# Designing an antibody Fv against a (2Fe-2S) ferredoxin domain

The target was a (2Fe-2S) ferredoxin domain-containing protein from Pseudomonadota.

Target sequence: MKGGATTIYVCMNTDCKSRGAQSVIDALQAHLEKSGKTEFKVEPYICFSACNSGPNVVVTDQRCWLSGVQPSDAKNIVRYLQGGPPVERLQGKNDPDLEEMIFSLIDAGLISD

Starting Fv, numbered sequentially along each chain: VH: QVQLVQSGAEVKKPGSSVKVSCKASGGTSEPIVISWVRQAPGQGLEWMGWIVISSGTTNYAQKFQGRVIITADESSNTAYMELNSLKSEDTAVYYCAKILYEKSPLTSGPYWSGFDIWGQGTMVTVSS VL: DIVLTQTPLSLPVSLGDQASISCRSSQSLLDFEGDNRLHWYLQKPGQSPKLLIYKGSDRYSGVPDRFSGSGSGTDFTLKISRVEAEDLGVYFCSQNYDPLKYTFGAGTKLELK

All structures and effects on binding were computed, not measured.

## Round 1: Light-chain Glu33Leu + Asp98Gln

With light-chain Glu33Leu + Asp98Gln, binding was predicted to be far poorer than for the starting baseline. Glu33 in CDR-L1 had only grazed target Ile46, while Asp98 in CDR-L3 had hydrogen-bonded to target Ser49. The variant could not be placed reliably, so the cause remained unclear.

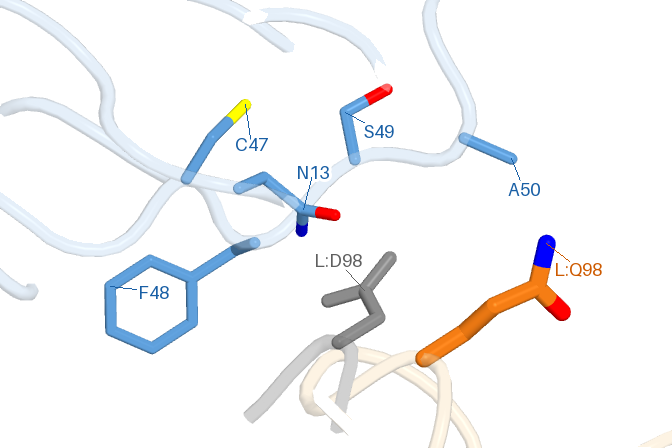
Light-chain Asp98Gln near target Cys47 and Ser49, with the old side chain gray, the new one orange and target residues blue. Throughout, dashed lines are the polar contacts of just the one model drawn; the description keeps to bonds found in a majority of the models.

## Round 2: Heavy-chain Gly109Ala + Pro110Phe

Heavy-chain Gly109Ala + Pro110Phe boosted predicted affinity and became the baseline. In CDR-H3, Ala109 rested against target Tyr9 and Tyr45, where glycine had made no lasting contact. Proline had touched target Leu110 and Ile111; Phe110 lay along target Ile111, Ser112 and Asp113, with backbone hydrogen bonds to Tyr45 and Ile111.

Heavy-chain Lys103 also gained a salt bridge to target Asp113, and heavy-chain Ser108 bonded to target Tyr9 and Glu43. Added nonpolar surface and the backbone NH that proline lacks may both have helped.

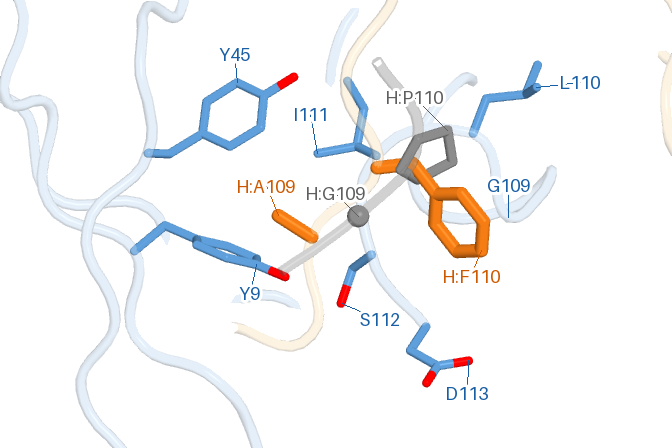
Heavy-chain Gly109Ala + Pro110Phe with target Tyr9, Tyr45 and Ile111 to Asp113.

## Round 3: Heavy-chain Thr107Ala

Grafting heavy-chain Thr107Ala onto the baseline loosened its modelled grip. This CDR-H3 threonine had leaned on target Glu43 and Pro44, which alanine no longer held. Heavy-chain Ser108 lost its bonds to target Glu43, and heavy-chain Lys103 lost its salt bridge, suggesting that threonine helped position the loop.

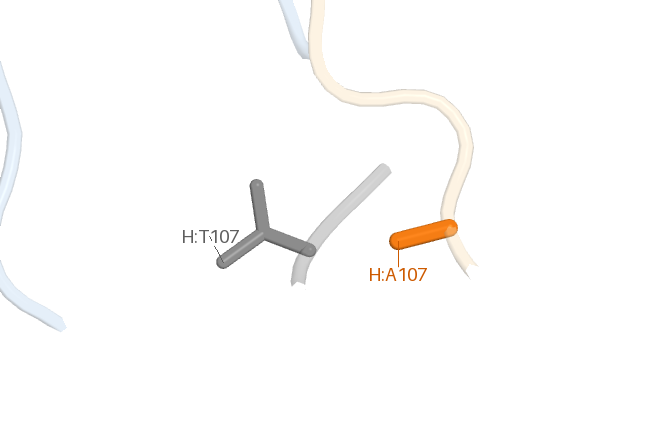
Heavy-chain Thr107Ala, with the old binder overlaid on the new pose.

## Round 4: Light-chain Asp31Arg

Light-chain Asp31Arg versus the baseline gave the baseline a large advantage in predicted binding. Asp31 in CDR-L1 had sat against target Ile46, whereas arginine hydrogen-bonded to target Thr14 and the Cys47 backbone. The pose shifted, and heavy-chain Ser108 lost its bonds to target Tyr9 and Glu43. Accommodating the long, positive side chain apparently cost more than its new bonds returned.

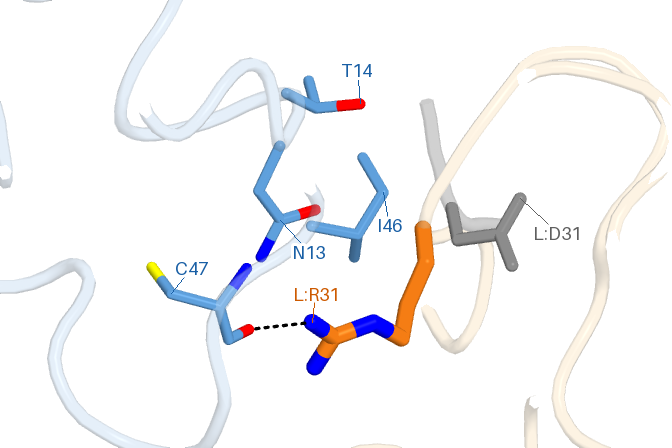
Light-chain Asp31Arg near target Thr14, Ile46 and Cys47, with the old binder overlaid on the new pose.

## Round 5: Heavy-chain Thr57Phe + light-chain Asp98Gln

With heavy-chain Thr57Phe + light-chain Asp98Gln, expected binding was much poorer. Thr57 in CDR-H2 had met target helix residues Met101 and Ser104, and Asp98 had bonded to target Ser49. No dependable pose emerged. Phenylalanine may have crowded the helix, though Asp98Gln, shared with round 1, was also suspect.

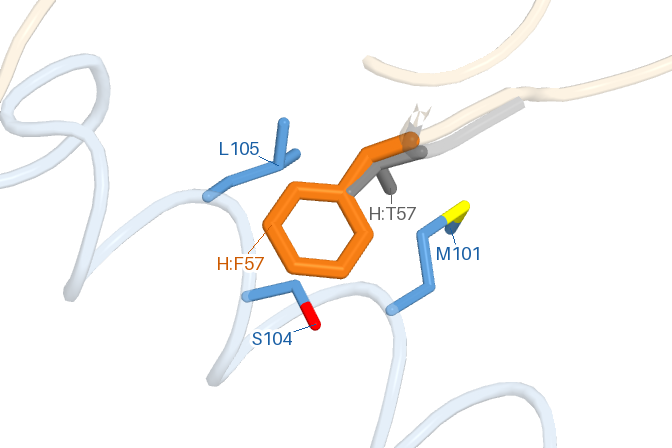
Heavy-chain Thr57Phe, placed on the earlier pose, beside target Met101, Ser104 and Leu105.

## Round 6: Heavy-chain Leu106Tyr + light-chain Leu100Phe

Heavy-chain Leu106Tyr + light-chain Leu100Phe raised computed affinity, and both edits were carried forward. Heavy-chain position 106 made no stable target contact before or after. In CDR-L3, Leu100 had touched target Leu105, while phenylalanine also reached target Tyr45, Met101, Ile102 and Ile111. Filling this hydrophobic patch plausibly outweighed a lost bond between heavy-chain Ser108 and target Tyr9, although neither edit was tested alone.

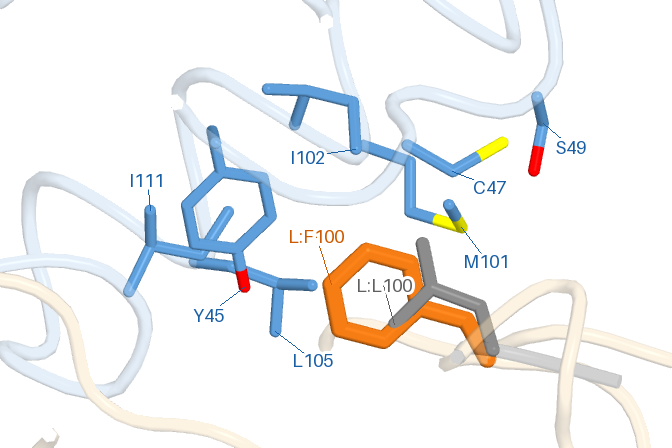
Light-chain Leu100Phe among target Tyr45, Met101, Ile102, Leu105 and Ile111.

## Round 7: Heavy-chain Ser108Leu + Phe110His

Adding heavy-chain Ser108Leu + Phe110His greatly weakened the baseline's predicted hold. Leucine exchanged serine's hydrogen bonds to target Lys41, Glu43 and Asp113 for largely nonpolar contacts, including target Tyr9, Tyr45 and Phe48. Histidine met target Leu110 instead of Ile111 to Asp113, and heavy-chain Tyr111 left target Tyr45 and Ile46. The new hydrophobic contacts seemingly could not compensate for a rearranged loop.

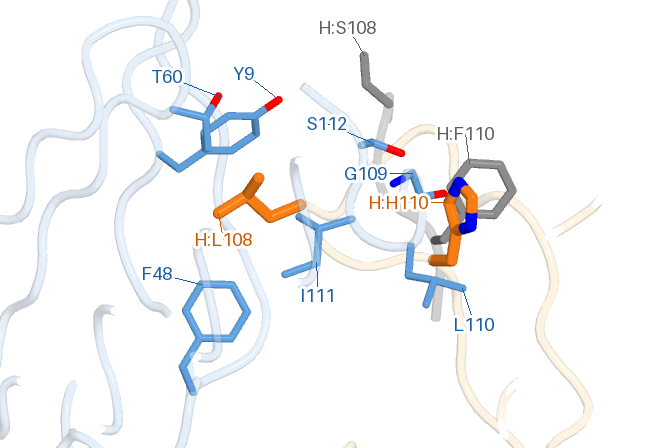
Heavy-chain Ser108Leu + Phe110His near target Tyr9, Phe48 and Leu110, with the old binder overlaid on the new pose.

## Round 8: Heavy-chain Trp112Met

Heavy-chain Trp112Met beat the baseline in predicted binding and replaced it. The CDR-H3 tryptophan had contacted target Leu105 and Leu110 and bonded to the latter's backbone; methionine kept no persistent contact. Elsewhere, heavy-chain Ala109 and Tyr111 gained hydrogen bonds to target Tyr9 and Ile46, respectively, while heavy-chain Phe110 lost its bond to target Tyr45. Removing the bulky ring perhaps let the loop settle better.

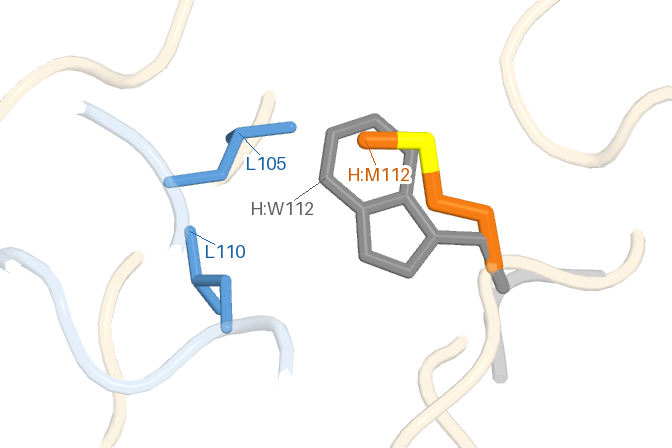
Heavy-chain Trp112Met with target Leu105 and Leu110.

## Round 9: Heavy-chain Val33Ile

With heavy-chain Val33Ile, modelled binding was far poorer. In CDR-H1, isoleucine pressed against target Leu110, which valine had only brushed. Heavy-chain Tyr111 lost its bond to target Ile46, and heavy-chain Lys103 no longer packed against target Asp113. The extra carbon may have displaced CDR-H3, but these changes hardly explained so large a drop.

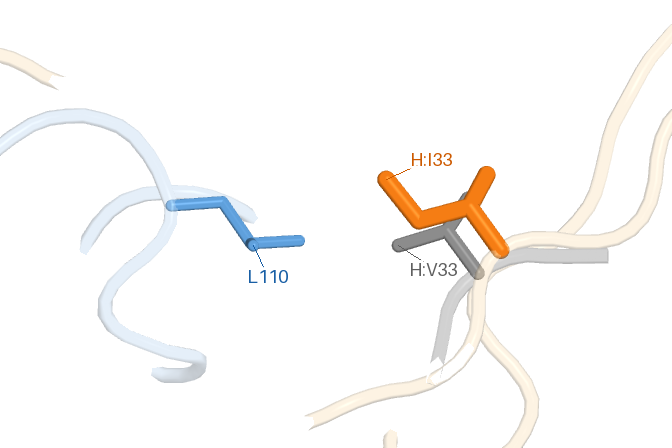
Heavy-chain Val33Ile beside target Leu110.

## Round 10: Heavy-chain Thr58Val + Thr107His

Heavy-chain Thr58Val + Thr107His compromised predicted affinity. Position 58 in CDR-H2 skimmed target Met101 either way. His107 kept target Pro44 but lost Glu43, and the hydrogen bonds gained in round 8 disappeared. Together with round 3, this suggested that compact, branched threonine suited the site, although Thr58Val could have contributed.

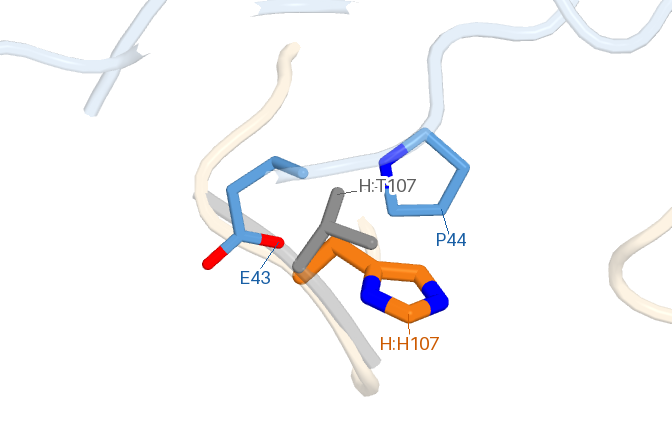
Heavy-chain Thr107His with target Glu43 and Pro44.

## Round 11: Light-chain Arg37Phe

Grafting light-chain Arg37Phe onto the baseline loosened its computed grip. Both side chains at this CDR-L1 position touched target Ile46, but light-chain Tyr97 lost a hydrogen bond to target Thr14. Although a ring can suit an isoleucine partner, here it may have disturbed a polar contact nearby.

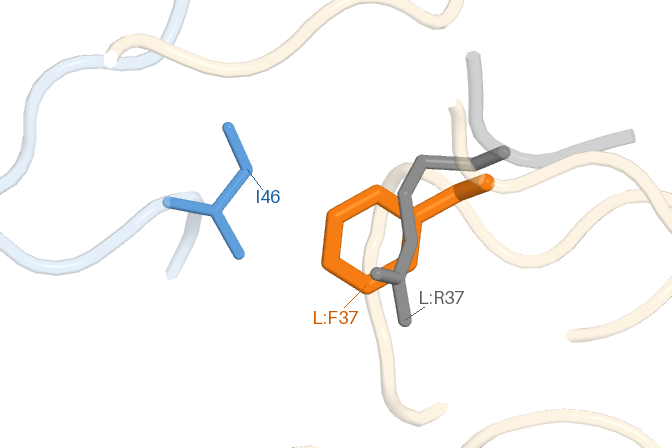
Light-chain Arg37Phe beside target Ile46.

## Round 12: Heavy-chain Val52Arg + light-chain Phe32Asp

Against heavy-chain Val52Arg + light-chain Phe32Asp, the baseline held a wide lead in predicted binding. Val52 in CDR-H2 had touched target Leu110, and Phe32 in CDR-L1 had nestled among target Met12, Pro44, Tyr45 and Ile46. The variant's placement was uncertain, plausibly because both edits put charges against nonpolar surfaces.

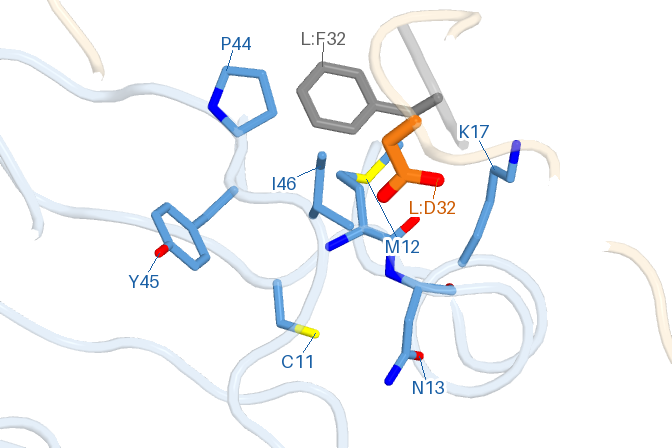
Light-chain Phe32Asp, placed on the earlier pose, near target Met12, Pro44, Tyr45 and Ile46.

## Round 13: Heavy-chain Phe110Tyr

With heavy-chain Phe110Tyr, expected binding was comparable, and the baseline stayed. Tyrosine preserved the contacts with target Ile111 to Asp113 and added hydrogen bonds to target Asp113 and, through its backbone, Tyr45. Such bonds may merely have repaid the cost of shedding water.

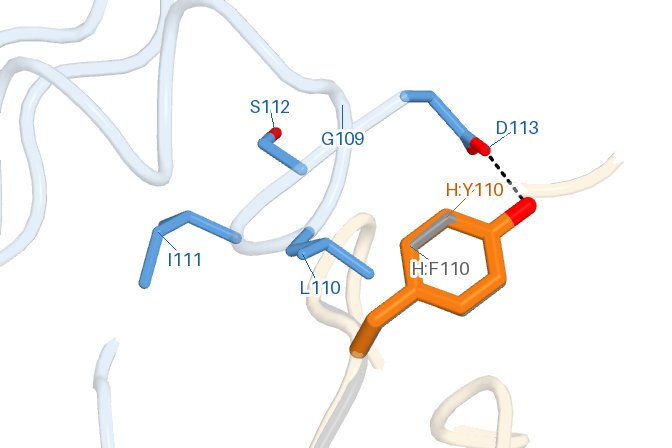
Heavy-chain Phe110Tyr along target Ile111, Ser112 and Asp113.

## Round 14: Heavy-chain Pro31Met + Thr57Asn

Heavy-chain Pro31Met + Thr57Asn severely reduced predicted affinity. Pro31 in CDR-H1 had met target Leu110, and Thr57 had lain against target Met101, Ser104 and Leu105. Without a trustworthy pose, lost proline rigidity and a poorer fit of polar asparagine remained only possible explanations.

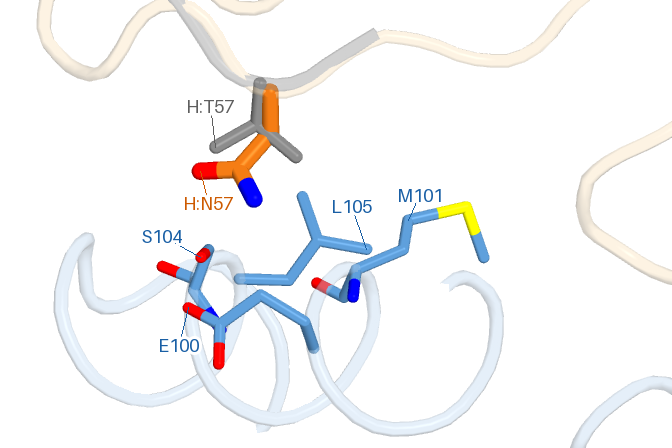
Heavy-chain Thr57Asn, placed on the earlier pose, beside target Met101, Ser104 and Leu105.

## Round 15: Heavy-chain Ser55Gly + Lys103Leu

Introducing heavy-chain Ser55Gly + Lys103Leu sharply loosened the baseline's modelled grip. Glycine gave up a marginal CDR-H2 contact with target Ala108, and leucine forfeited the salt bridge to target Asp113. Heavy-chain Ser108 also lost bonds to target Lys41 and Glu43. The charge pair probably anchored CDR-H3, though glycine's flexibility could also have mattered.

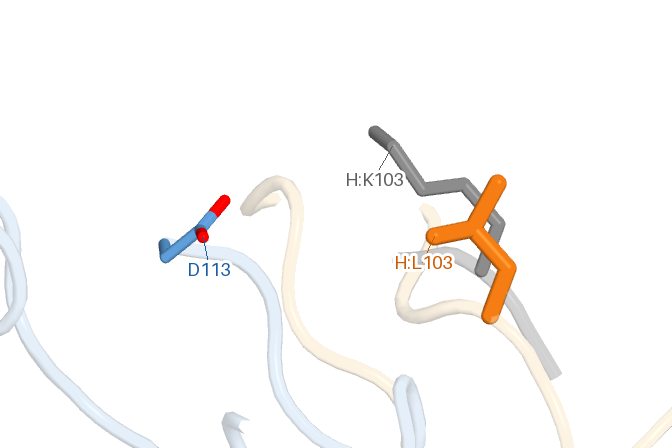
Heavy-chain Lys103Leu with target Asp113.

## Round 16: Heavy-chain Ala109Gly + light-chain Lys101Arg

Heavy-chain Ala109Gly + light-chain Lys101Arg fell far behind the baseline in computed binding. Glycine only grazed target Tyr9 and Tyr45, where alanine had packed, and heavy-chain Lys103 lost its salt bridge. Light-chain position 101 scarcely reached target Ser49 with either residue, making the missing methyl group the likelier, though unproven, cause.

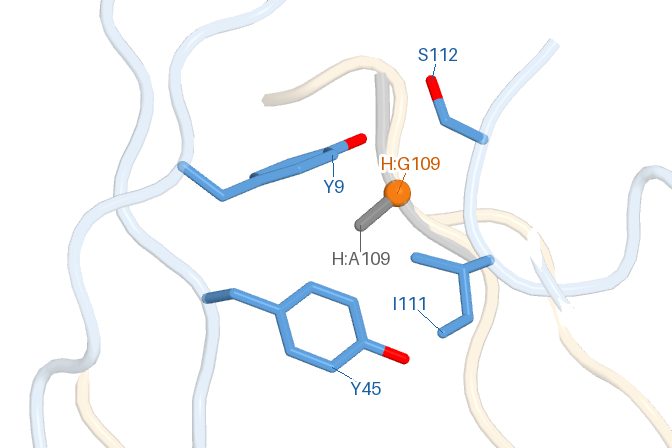
Heavy-chain Ala109Gly near target Tyr9, Tyr45 and Ile111.

## Round 17: Heavy-chain Ala109Ile + light-chain Phe32Asn

With heavy-chain Ala109Ile + light-chain Phe32Asn, binding was predicted to be much poorer, and no reliable pose was found. Isoleucine may have overfilled alanine's space beside target Tyr9 and Tyr45. Alternatively, as in round 12, losing the ring that covered target Met12 and Pro44 to Ile46 may have been costly.

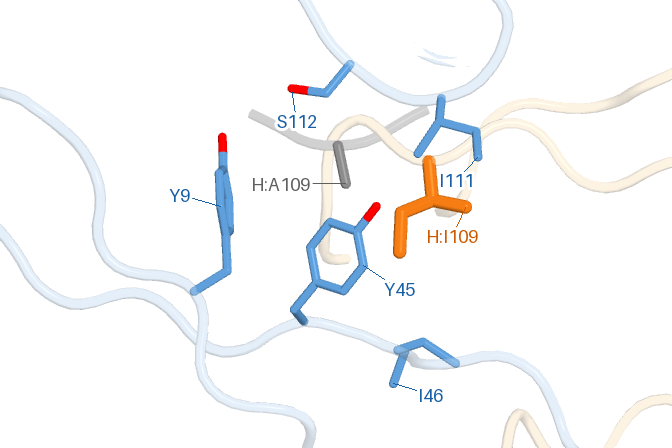
Heavy-chain Ala109Ile, placed on the earlier pose, near target Tyr9, Tyr45 and Ile46.

## The final design and what the predictions favored

The best design came from round 8 and carried heavy-chain Leu106Tyr + Gly109Ala + Pro110Phe + Trp112Met with light-chain Leu100Phe. Its interface was confidently modelled, and its predicted binding was far better than the start's.

Final sequence: VH: QVQLVQSGAEVKKPGSSVKVSCKASGGTSEPIVISWVRQAPGQGLEWMGWIVISSGTTNYAQKFQGRVIITADESSNTAYMELNSLKSEDTAVYYCAKILYEKSPYTSAFYMSGFDIWGQGTMVTVSS VL: DIVLTQTPLSLPVSLGDQASISCRSSQSLLDFEGDNRLHWYLQKPGQSPKLLIYKGSDRYSGVPDRFSGSGSGTDFTLKISRVEAEDLGVYFCSQNYDPFKYTFGAGTKLELK

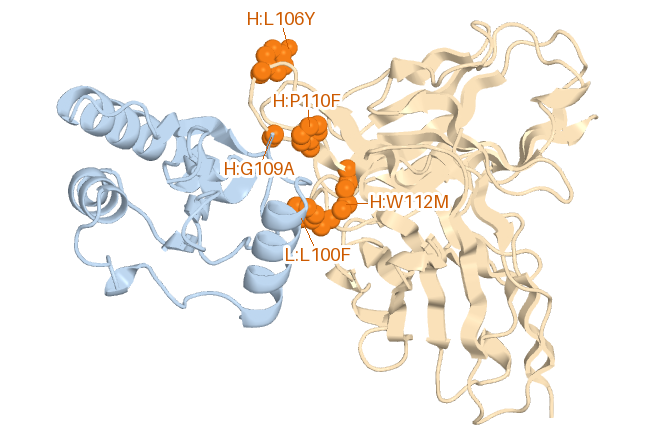
The final complex, with the target pale blue, the binder pale orange and side chains that differ from the start as orange spheres.

The predictions favored a closely fitted heavy-chain CDR-H3: positive Lys103 opposite target Asp113, Thr107 and hydrogen-bonding Ser108 near target Glu43, and small Ala109 against target Tyr9 and Tyr45. Heavy-chain position 110 accepted phenylalanine or tyrosine, Tyr111 lay against target Tyr45 and Ile46, and heavy-chain position 112 did better with methionine than tryptophan.

Around that loop, the favored designs placed aromatic light-chain Phe32 and Phe100 on hydrophobic patches and kept light-chain Tyr97 and Asp98 bonded to target Thr14 and Ser49. Compact heavy-chain Pro31, Val52 and Thr57 met target Leu110 and the nearby helix.

The predictions argued against extra bulk at heavy-chain position 33, arginine at light-chain position 31 and phenylalanine at light-chain position 37. Paired edits also suggested avoiding charges on nonpolar patches. New contacts generally did not pay when the surrounding hydrogen bonds were lost.